The surface this nanobody covers is built from several helices and a short, glycine-rich loop. Exposed nonpolar side chains line the helices, while the loop and its flanks carry acidic ones. The target is a DUF3263 domain-containing protein from Microbacterium.

Target sequence: MPAPTVQQLLDFEAAHADGLGDIEGEIRRMLGIPPARYFQLLMRAAATMEGQAHDAITAHRILRQIATSRATAAPSPGRAGPRGARS

Starting nanobody: QVQLQESGGGLVQAGGSLRLSCAASGGTVSIYDIGWFRQAPGKEREFVAASLWIGGSTYYADSVRGRFTISRDNAKNTVYLEMNSLKPEDTAVYYCAARRPFRGAPSRPERYNFWGQGTQVTVSS

Backbone model:
């Protein structure tokens, strides 16, 4: 089976956004790829013009999660030394 | 379908430490966002910490930042919450929860679809 297209990745994500059921099994059965690979490809698909033109709502939700993760990946403030930064 | 079970709760004196475990079965923990929440009697469920799939990012509620650490052991299909410098106000039932990636803010309990049964943590003064 050929690799999923940008459109197929976003359509699958939109149909399964609620996270109900066996998402791991559905990814393998319907897309023929491992779940970890699916999420990596989905990230790339959301960032393309083609993906955003196809399903802007799903694409932008994924892009917002990426941006949120980059914000939380900054050094943890609870383990920093004496307070004096960031205020 | 992924199922979660917490363990490691108990009674501890203030200033003490506990490590909670969240073991996953029927699914692979490494592909999920995992959150820890807690609920004291008569209070609403409160966000504690999360480990996101994307980037391995971690997030903590202000009340626990610097005292609690979330981590994963993918080989054991388990997520941990290491709790240090425990205070009486940390007394609650602690729940782990899982969601698929790309569901927005990790602090929102309605964004999580799979929940464990909870483990009681009691911190005596």
């Amino acid at each position: 089976m050929p690799a999923p297209t940008v459109q197929q990745l976003l359509d699958f994500e939109a149909a399964h956004a609620d996270g109900l059921g066996d998402i791991e099994g559905e990814i393998r059965r319907m897309l023929g790829i491992p779940p970890a690979r699916y999420f990596q490809l989905l990230m790339r698909a959301a960032a393309t013009m083609e993906g955003q033109a196809h399903d802007a709502i799903t694409a932008h939700r994924i892009l917002r999660q990426i941006a949120t993760s980059r914000a939380t990946a900054a050094p943890s403030p609870g383990r920093a030394g004496p307070r004096g930064a960031r205020s | 379908q992924v199922q979660l079970q917490e363990s490691g709760g108990g009674l501890v004196q203030a200033g003490g430490s506990l490590r909670l475990s969240c073991a996953a079965s029927g699914g692979t923990v490494s592909i999920y966002d995992i959150g820890w929440f807690r609920q004291a009697p008569g209070k609403e469920r409160e966000f504690v910490a999360a480990s996101l799939w994307i980037g391995g990012s971690t997030y903590y509620a202000d009340s626990v930042r610097g005292r609690f650490t979330i981590s994963r052991d993918n080989a054991k299909n388990t997520v941990y919450l290491e709790m240090n410098s425990l205070k009486p106000e940390d007394t609650a039932v602690y729940y782990c929860a899982a969601r698929r990636p790309f569901r927005g803010a990790p602090s929102r309990p309605e964004r999580y679809n799979f929940w464990g049964q909870g483990t009681q943590v009691t911190v005596s003064s």

Residues are numbered sequentially along each chain, not by an antibody scheme. At the start, the binder's CDR1 loop meets target E24, CDR2 lies across target M43 and S69, and CDR3 stretches from target F39 to the loop at A17 to D22. Every structure and outcome here is computed rather than measured, and real binding may differ. Each design makes one or two swaps in the best sequence so far, the incumbent.

## Design 1: I54->Y and R103->K

Applied together, I54->Y and R103->K are predicted to be detrimental to binding. In CDR2, I54 rests against target M43, I66 and S69, and in CDR3, R103 hydrogen-bonds to the backbone of target A17. The variant cannot be placed reliably on the target, so there are no new contacts to compare, and neither swap can be blamed alone. The starting design remains the incumbent.

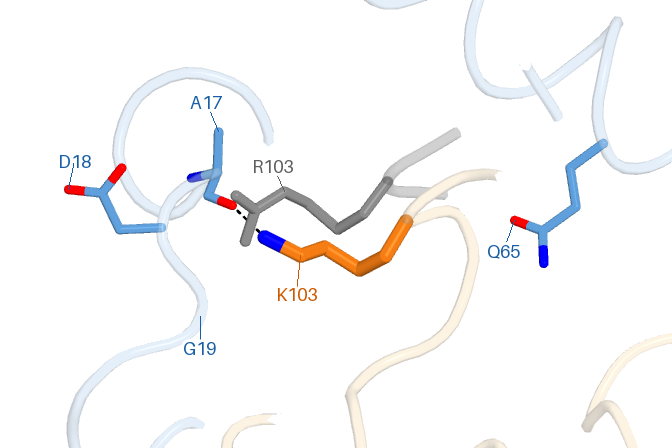
R103->K near target A17, D18, G19 and Q65, with the old side chain in gray, the new one in orange and target residues in blue. Here and below, any dashes link polar atoms that lie close in one sampled model; the text counts only contacts that most of the models share.

## Design 2: G55->L

The G55->L variant is expected to gain affinity for the target. Glycine has no side chain and makes no lasting contact from this CDR2 position, whereas leucine reaches target S69 and R70. It probably helps by covering more of that helix, since even arginine offers a nonpolar stem to lean on. This design becomes the incumbent.

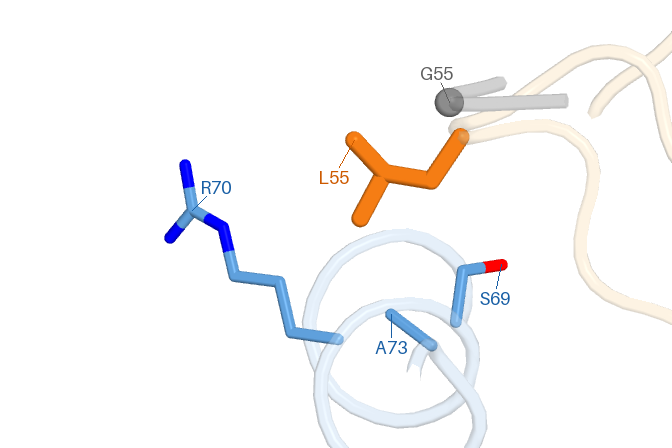
G55->L beside target S69, R70 and A73.

## Design 3: R100->Y and N113->Q

The binder bearing R100->Y and N113->Q, both in CDR3, is modelled to engage the target more tightly than the incumbent does. R100 forms a salt bridge with target E13, bonds to the H16 backbone and touches G19 and I23. Tyrosine instead lies against target I23, E24 and F39, with a hydrogen bond to E24. At 113, glutamine trades asparagine's bonds to the target D18 and G19 backbone for one to G21, and rests on L20.

Binder R103 also picks up contacts with target G19 and Q65, while CDR1 gives up some of its own. This comparison alone cannot divide the credit, and both swaps are carried forward.

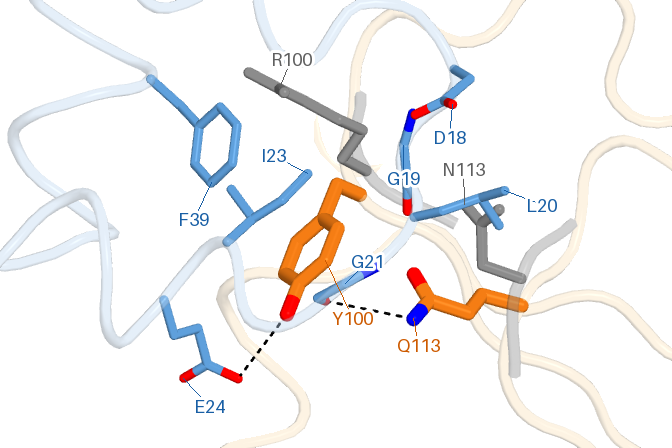
R100->Y and N113->Q with target D18 to G21, I23, E24 and F39.

## Design 4: Y100->R

Reverting one position with Y100->R is predicted to be highly detrimental to binding. Arginine recovers its salt bridge to target E13 and the CDR1 contacts return, but the ring's contacts with target E24 and F39 disappear. Binder F102 and R103 also lose their backbone hydrogen bonds to target Q65.

This isolates the value of tyrosine. A ring that both covers nonpolar surface and offers a hydrogen bond appears to suit this spot better than a salt bridge does. Y100 stays.

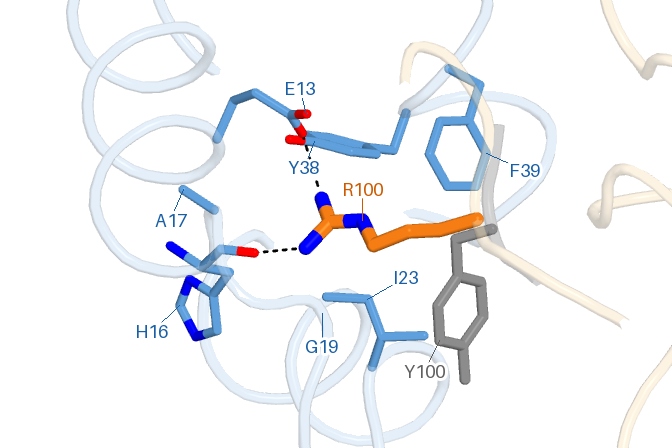
Y100->R among target E13, H16, I23 and F39.

## Design 5: S57->K

The S57->K variant is expected to lose a great deal of affinity. In the incumbent, this CDR2 serine only grazes target S69, and lysine finds no stable partner. The binder shifts, separating its W53 from target M43 and its I54 from target I66. A long, charged side chain may be hard to accommodate here without unseating its neighbours. The incumbent keeps S57.

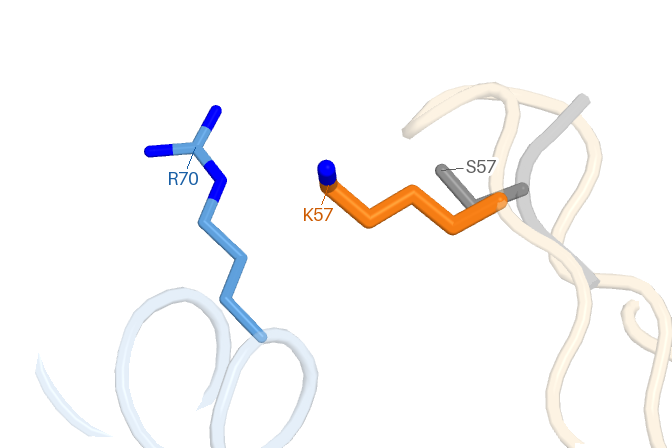
S57->K near target R70, with the old binder laid onto the new pose.

## Design 6: Q113->E

With Q113->E, the binder is predicted to hold the target less tightly than the incumbent does. Glutamate keeps both the contact with target L20 and the bond to the G21 backbone, although binder F102 loses its backbone bond to target Q65. As the shape hardly changes, charge is the likely cause: the target loop already carries acidic D18 and D22. The swap is dropped.

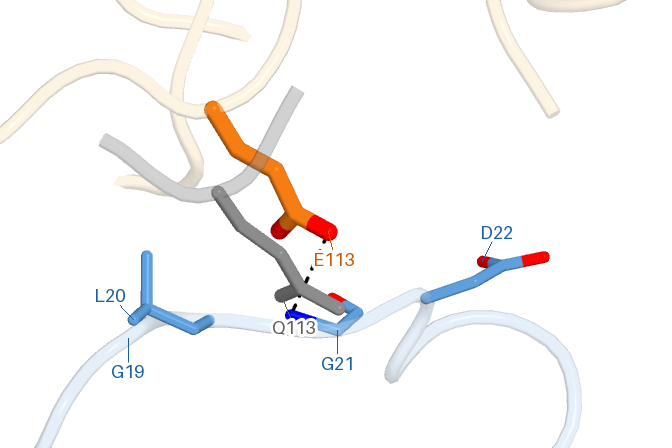
Q113->E against target G19, L20, G21 and D22.

## Design 7: T58->G

Applied to this binder, T58->G is predicted to harm binding severely. T58, in CDR2, only brushes target T72, and glycine makes no steady contact. Elsewhere, binder W53 leaves target M43 and binder R103 leaves target G19. The small direct loss hardly explains the result, but glycine's flexibility may loosen the strand supporting CDR2. T58 is retained.

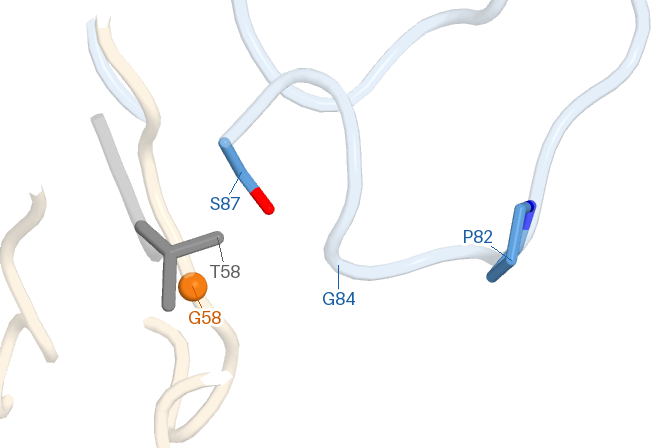
T58->G with target P82, G84 and S87.

## Design 8: Y100->H and G104->I

The variant with Y100->H and G104->I is expected to lose affinity. Histidine preserves the hydrogen bond to target E24 and the contact with F39, but no longer reaches I23. Binder G104 bonds through its backbone to target Q65, which isoleucine merely skims. The pose shifts, and contacts with target A17 and L20 are lost. The smaller ring, the added bulk at 104 or both could be responsible, and neither swap is kept.

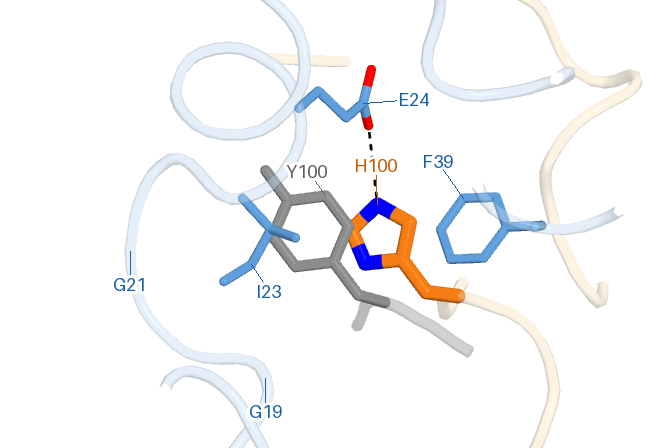
Y100->H near target I23, E24 and F39.

## Design 9: L55->G and Q113->N

The binder bearing L55->G and Q113->N is modelled to engage the target less tightly than the incumbent does. Both swaps restore starting residues. Glycine gives up target S69 and R70, while the shorter asparagine loses the bond to target G21 and only brushes D18 to L20 as the binder shifts. This fits the earlier predicted gain from leucine, though it does not isolate the role of 113. The incumbent stands.

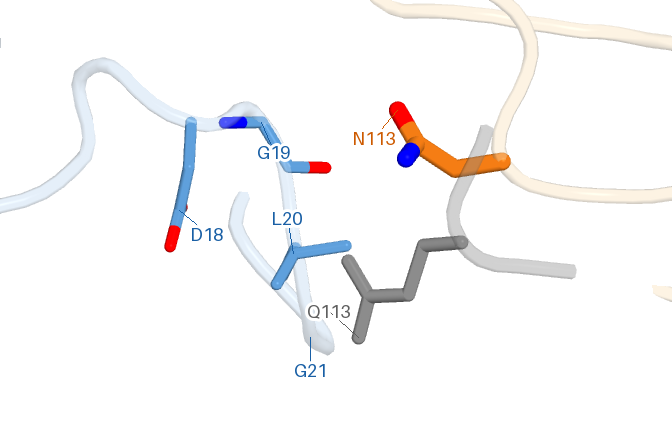
Q113->N beside target D18, G19, L20 and G21.

## Design 10: P101->V

The CDR3 swap P101->V is predicted to be strongly detrimental to binding. Valine touches target F39 just as proline does, so the local contact does not explain it. However, the pose changes: binder W53 loses target M43, and binder F102 and R103 lose their backbone bonds to target Q65. Proline's ring restricts the backbone and plausibly holds CDR3 in the shape those bonds need. P101 stays.

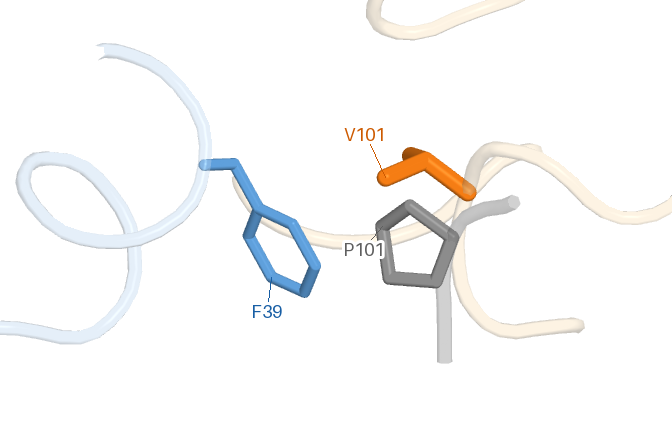
P101->V next to target F39.

## Design 11: W53->S and I54->H

The variant with W53->S and I54->H is expected to lose much of its affinity. Tryptophan spans target F39, Q40 and M43, and serine holds none of them. Histidine touches target F39 in place of isoleucine's M43, I66 and S69. The binder moves, and its L55 slides from target R70 to I66. Stripping two nonpolar side chains from CDR2 probably leaves this greasy patch poorly covered. Neither swap is carried forward.

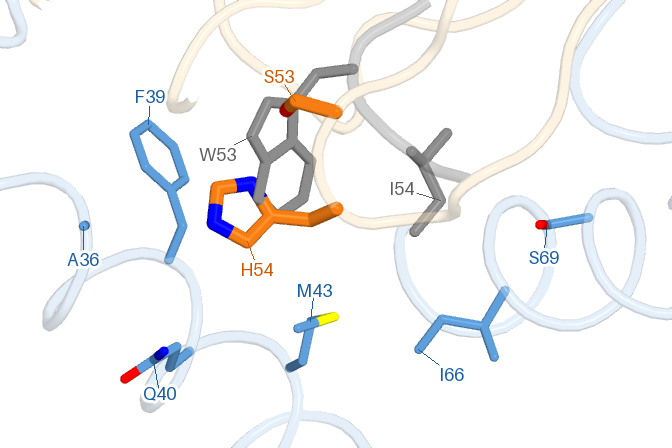
W53->S and I54->H facing target F39, Q40, M43, I66 and S69.

## Design 12: T58->L

With T58->L, the binder is predicted to grip the target far less tightly than the incumbent does. Leucine, like threonine, makes only glancing contact with target T72. Yet the pose shifts, pulling binder W53 off target Q40 and M43, and binder I54 off target I66. Since both glycine and leucine fare badly, threonine may matter for its branching close to the backbone, which favors an extended strand. The incumbent is unchanged.

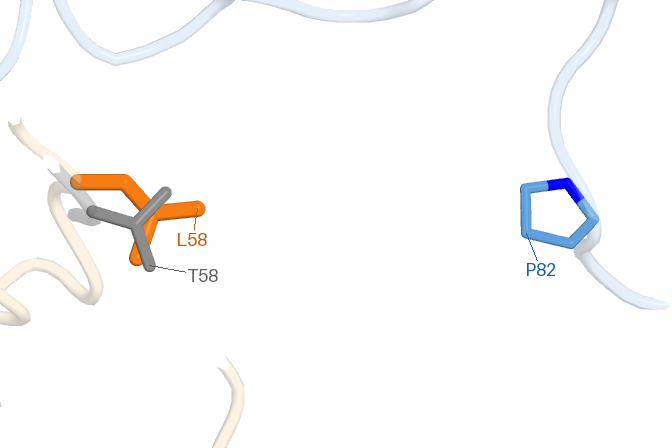
T58->L with target P82.

## Design 13: L55->P and F102->T

Together, L55->P and F102->T are predicted to be very damaging to binding. In the incumbent, L55 covers target S69 and R70, and F102 nestles among target F39, L42, M43, I62, Q65 and I66. No trustworthy pose emerges for the variant. Threonine is probably too small and polar for that pocket, and proline may distort CDR2, but their effects cannot be separated. Both are discarded.

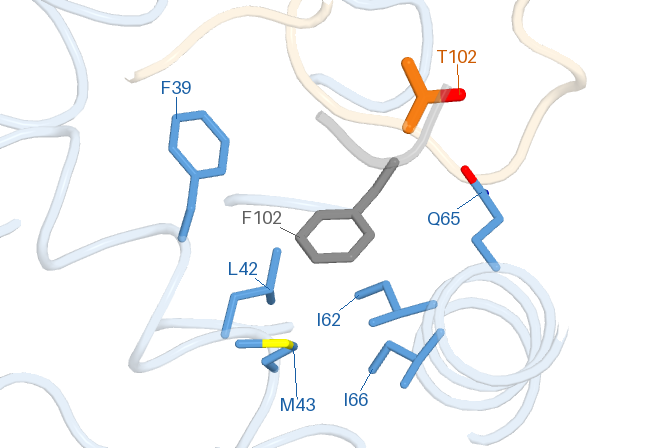
F102->T among target F39, L42, M43, I62, Q65 and I66, with the variant laid onto the earlier design's pose.

## Design 14: W53->T

The W53->T variant is expected to lose affinity. Threonine keeps none of tryptophan's contacts with target F39, Q40 and M43. As the pose shifts, binder I54 moves onto target F39 and Q40 but abandons I66. This single swap suggests that the broad ring matters in its own right, as a neighbour covers for it only by leaving its own place. W53 remains.

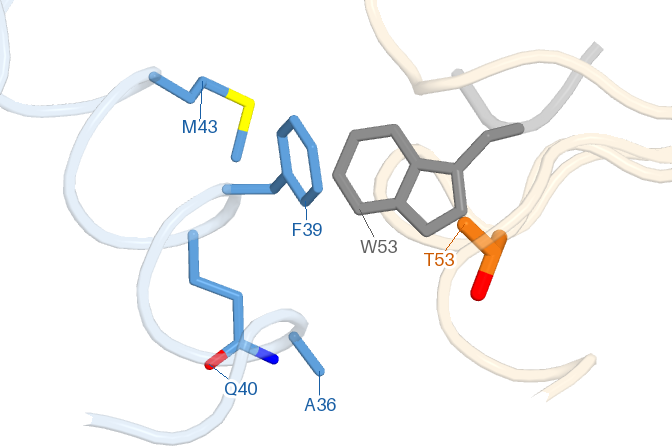
W53->T opposite target A36, F39, Q40 and M43.

## Design 15: Q113->K

The binder bearing Q113->K is modelled to engage the target more tightly than the incumbent does. Lysine keeps the contact with target L20 and the bond to the G21 backbone. Binder R111 now bonds to the target A17 backbone and touches D18, and binder Y59 reaches target T68.

Glutamate, glutamine and lysine all make the same direct contacts, yet predicted binding improves from negative to neutral to positive. That points to attraction to the acidic loop, even without a salt bridge from 113. This design becomes the incumbent.

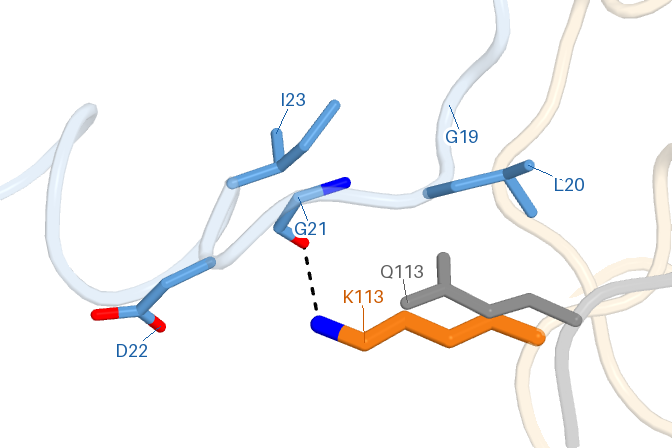
Q113->K along target G19, L20, G21, D22 and I23.

## Design 16: P101->Y

Applied to the new incumbent, P101->Y is predicted to be highly detrimental to binding. Proline sits against target F39, but the tyrosine variant has no dependable pose, so contacts cannot explain the loss. As with valine, giving up proline's backbone constraint is a plausible cause. The swap is rejected.

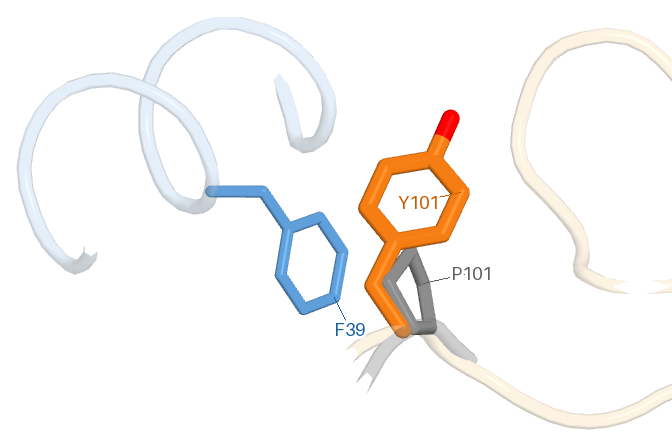
P101->Y with target F39.

## What this target wants

The best overall is design 15, which carries G55->L, R100->Y and N113->K and is predicted to bind far better than the start.

Final nanobody: QVQLQESGGGLVQAGGSLRLSCAASGGTVSIYDIGWFRQAPGKEREFVAASLWILGSTYYADSVRGRFTISRDNAKNTVYLEMNSLKPEDTAVYYCAARYPFRGAPSRPERYKFWGQGTQVTVSS

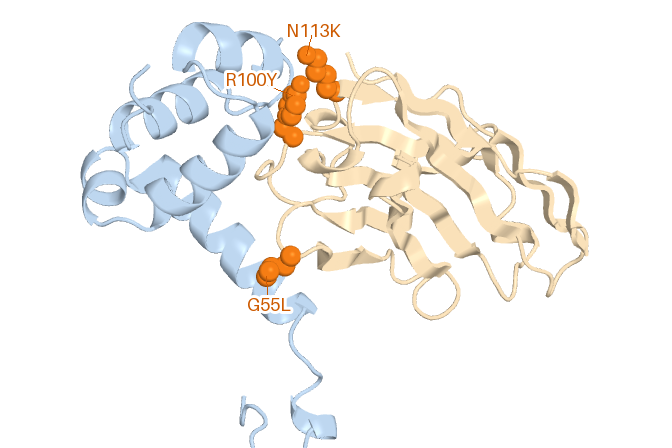
The final complex, with the target in pale blue, the binder in pale orange and the side chains that differ from the start as orange spheres.

The predictions favor large nonpolar side chains over the target's helices: binder W53 on target F39 and M43, binder I54 on target M43 and I66, and binder F102 in the pocket around target L42 and I62. Leucine at 55 extends that cover to target S69 and R70. At 100 they favor tyrosine, which lies against target I23 and F39 while bonding to E24, and at 113 a long, positive side chain facing the acidic loop.

They also favor keeping binder S57, T58 and P101, which seem to position the larger residues, and probably G104, whose backbone bonds to target Q65. The changes to avoid, on these predictions, are shrinking the aromatic anchors, putting negative charge at 113 or lysine at 57, and treating a residue as free to change because it makes little contact with the target.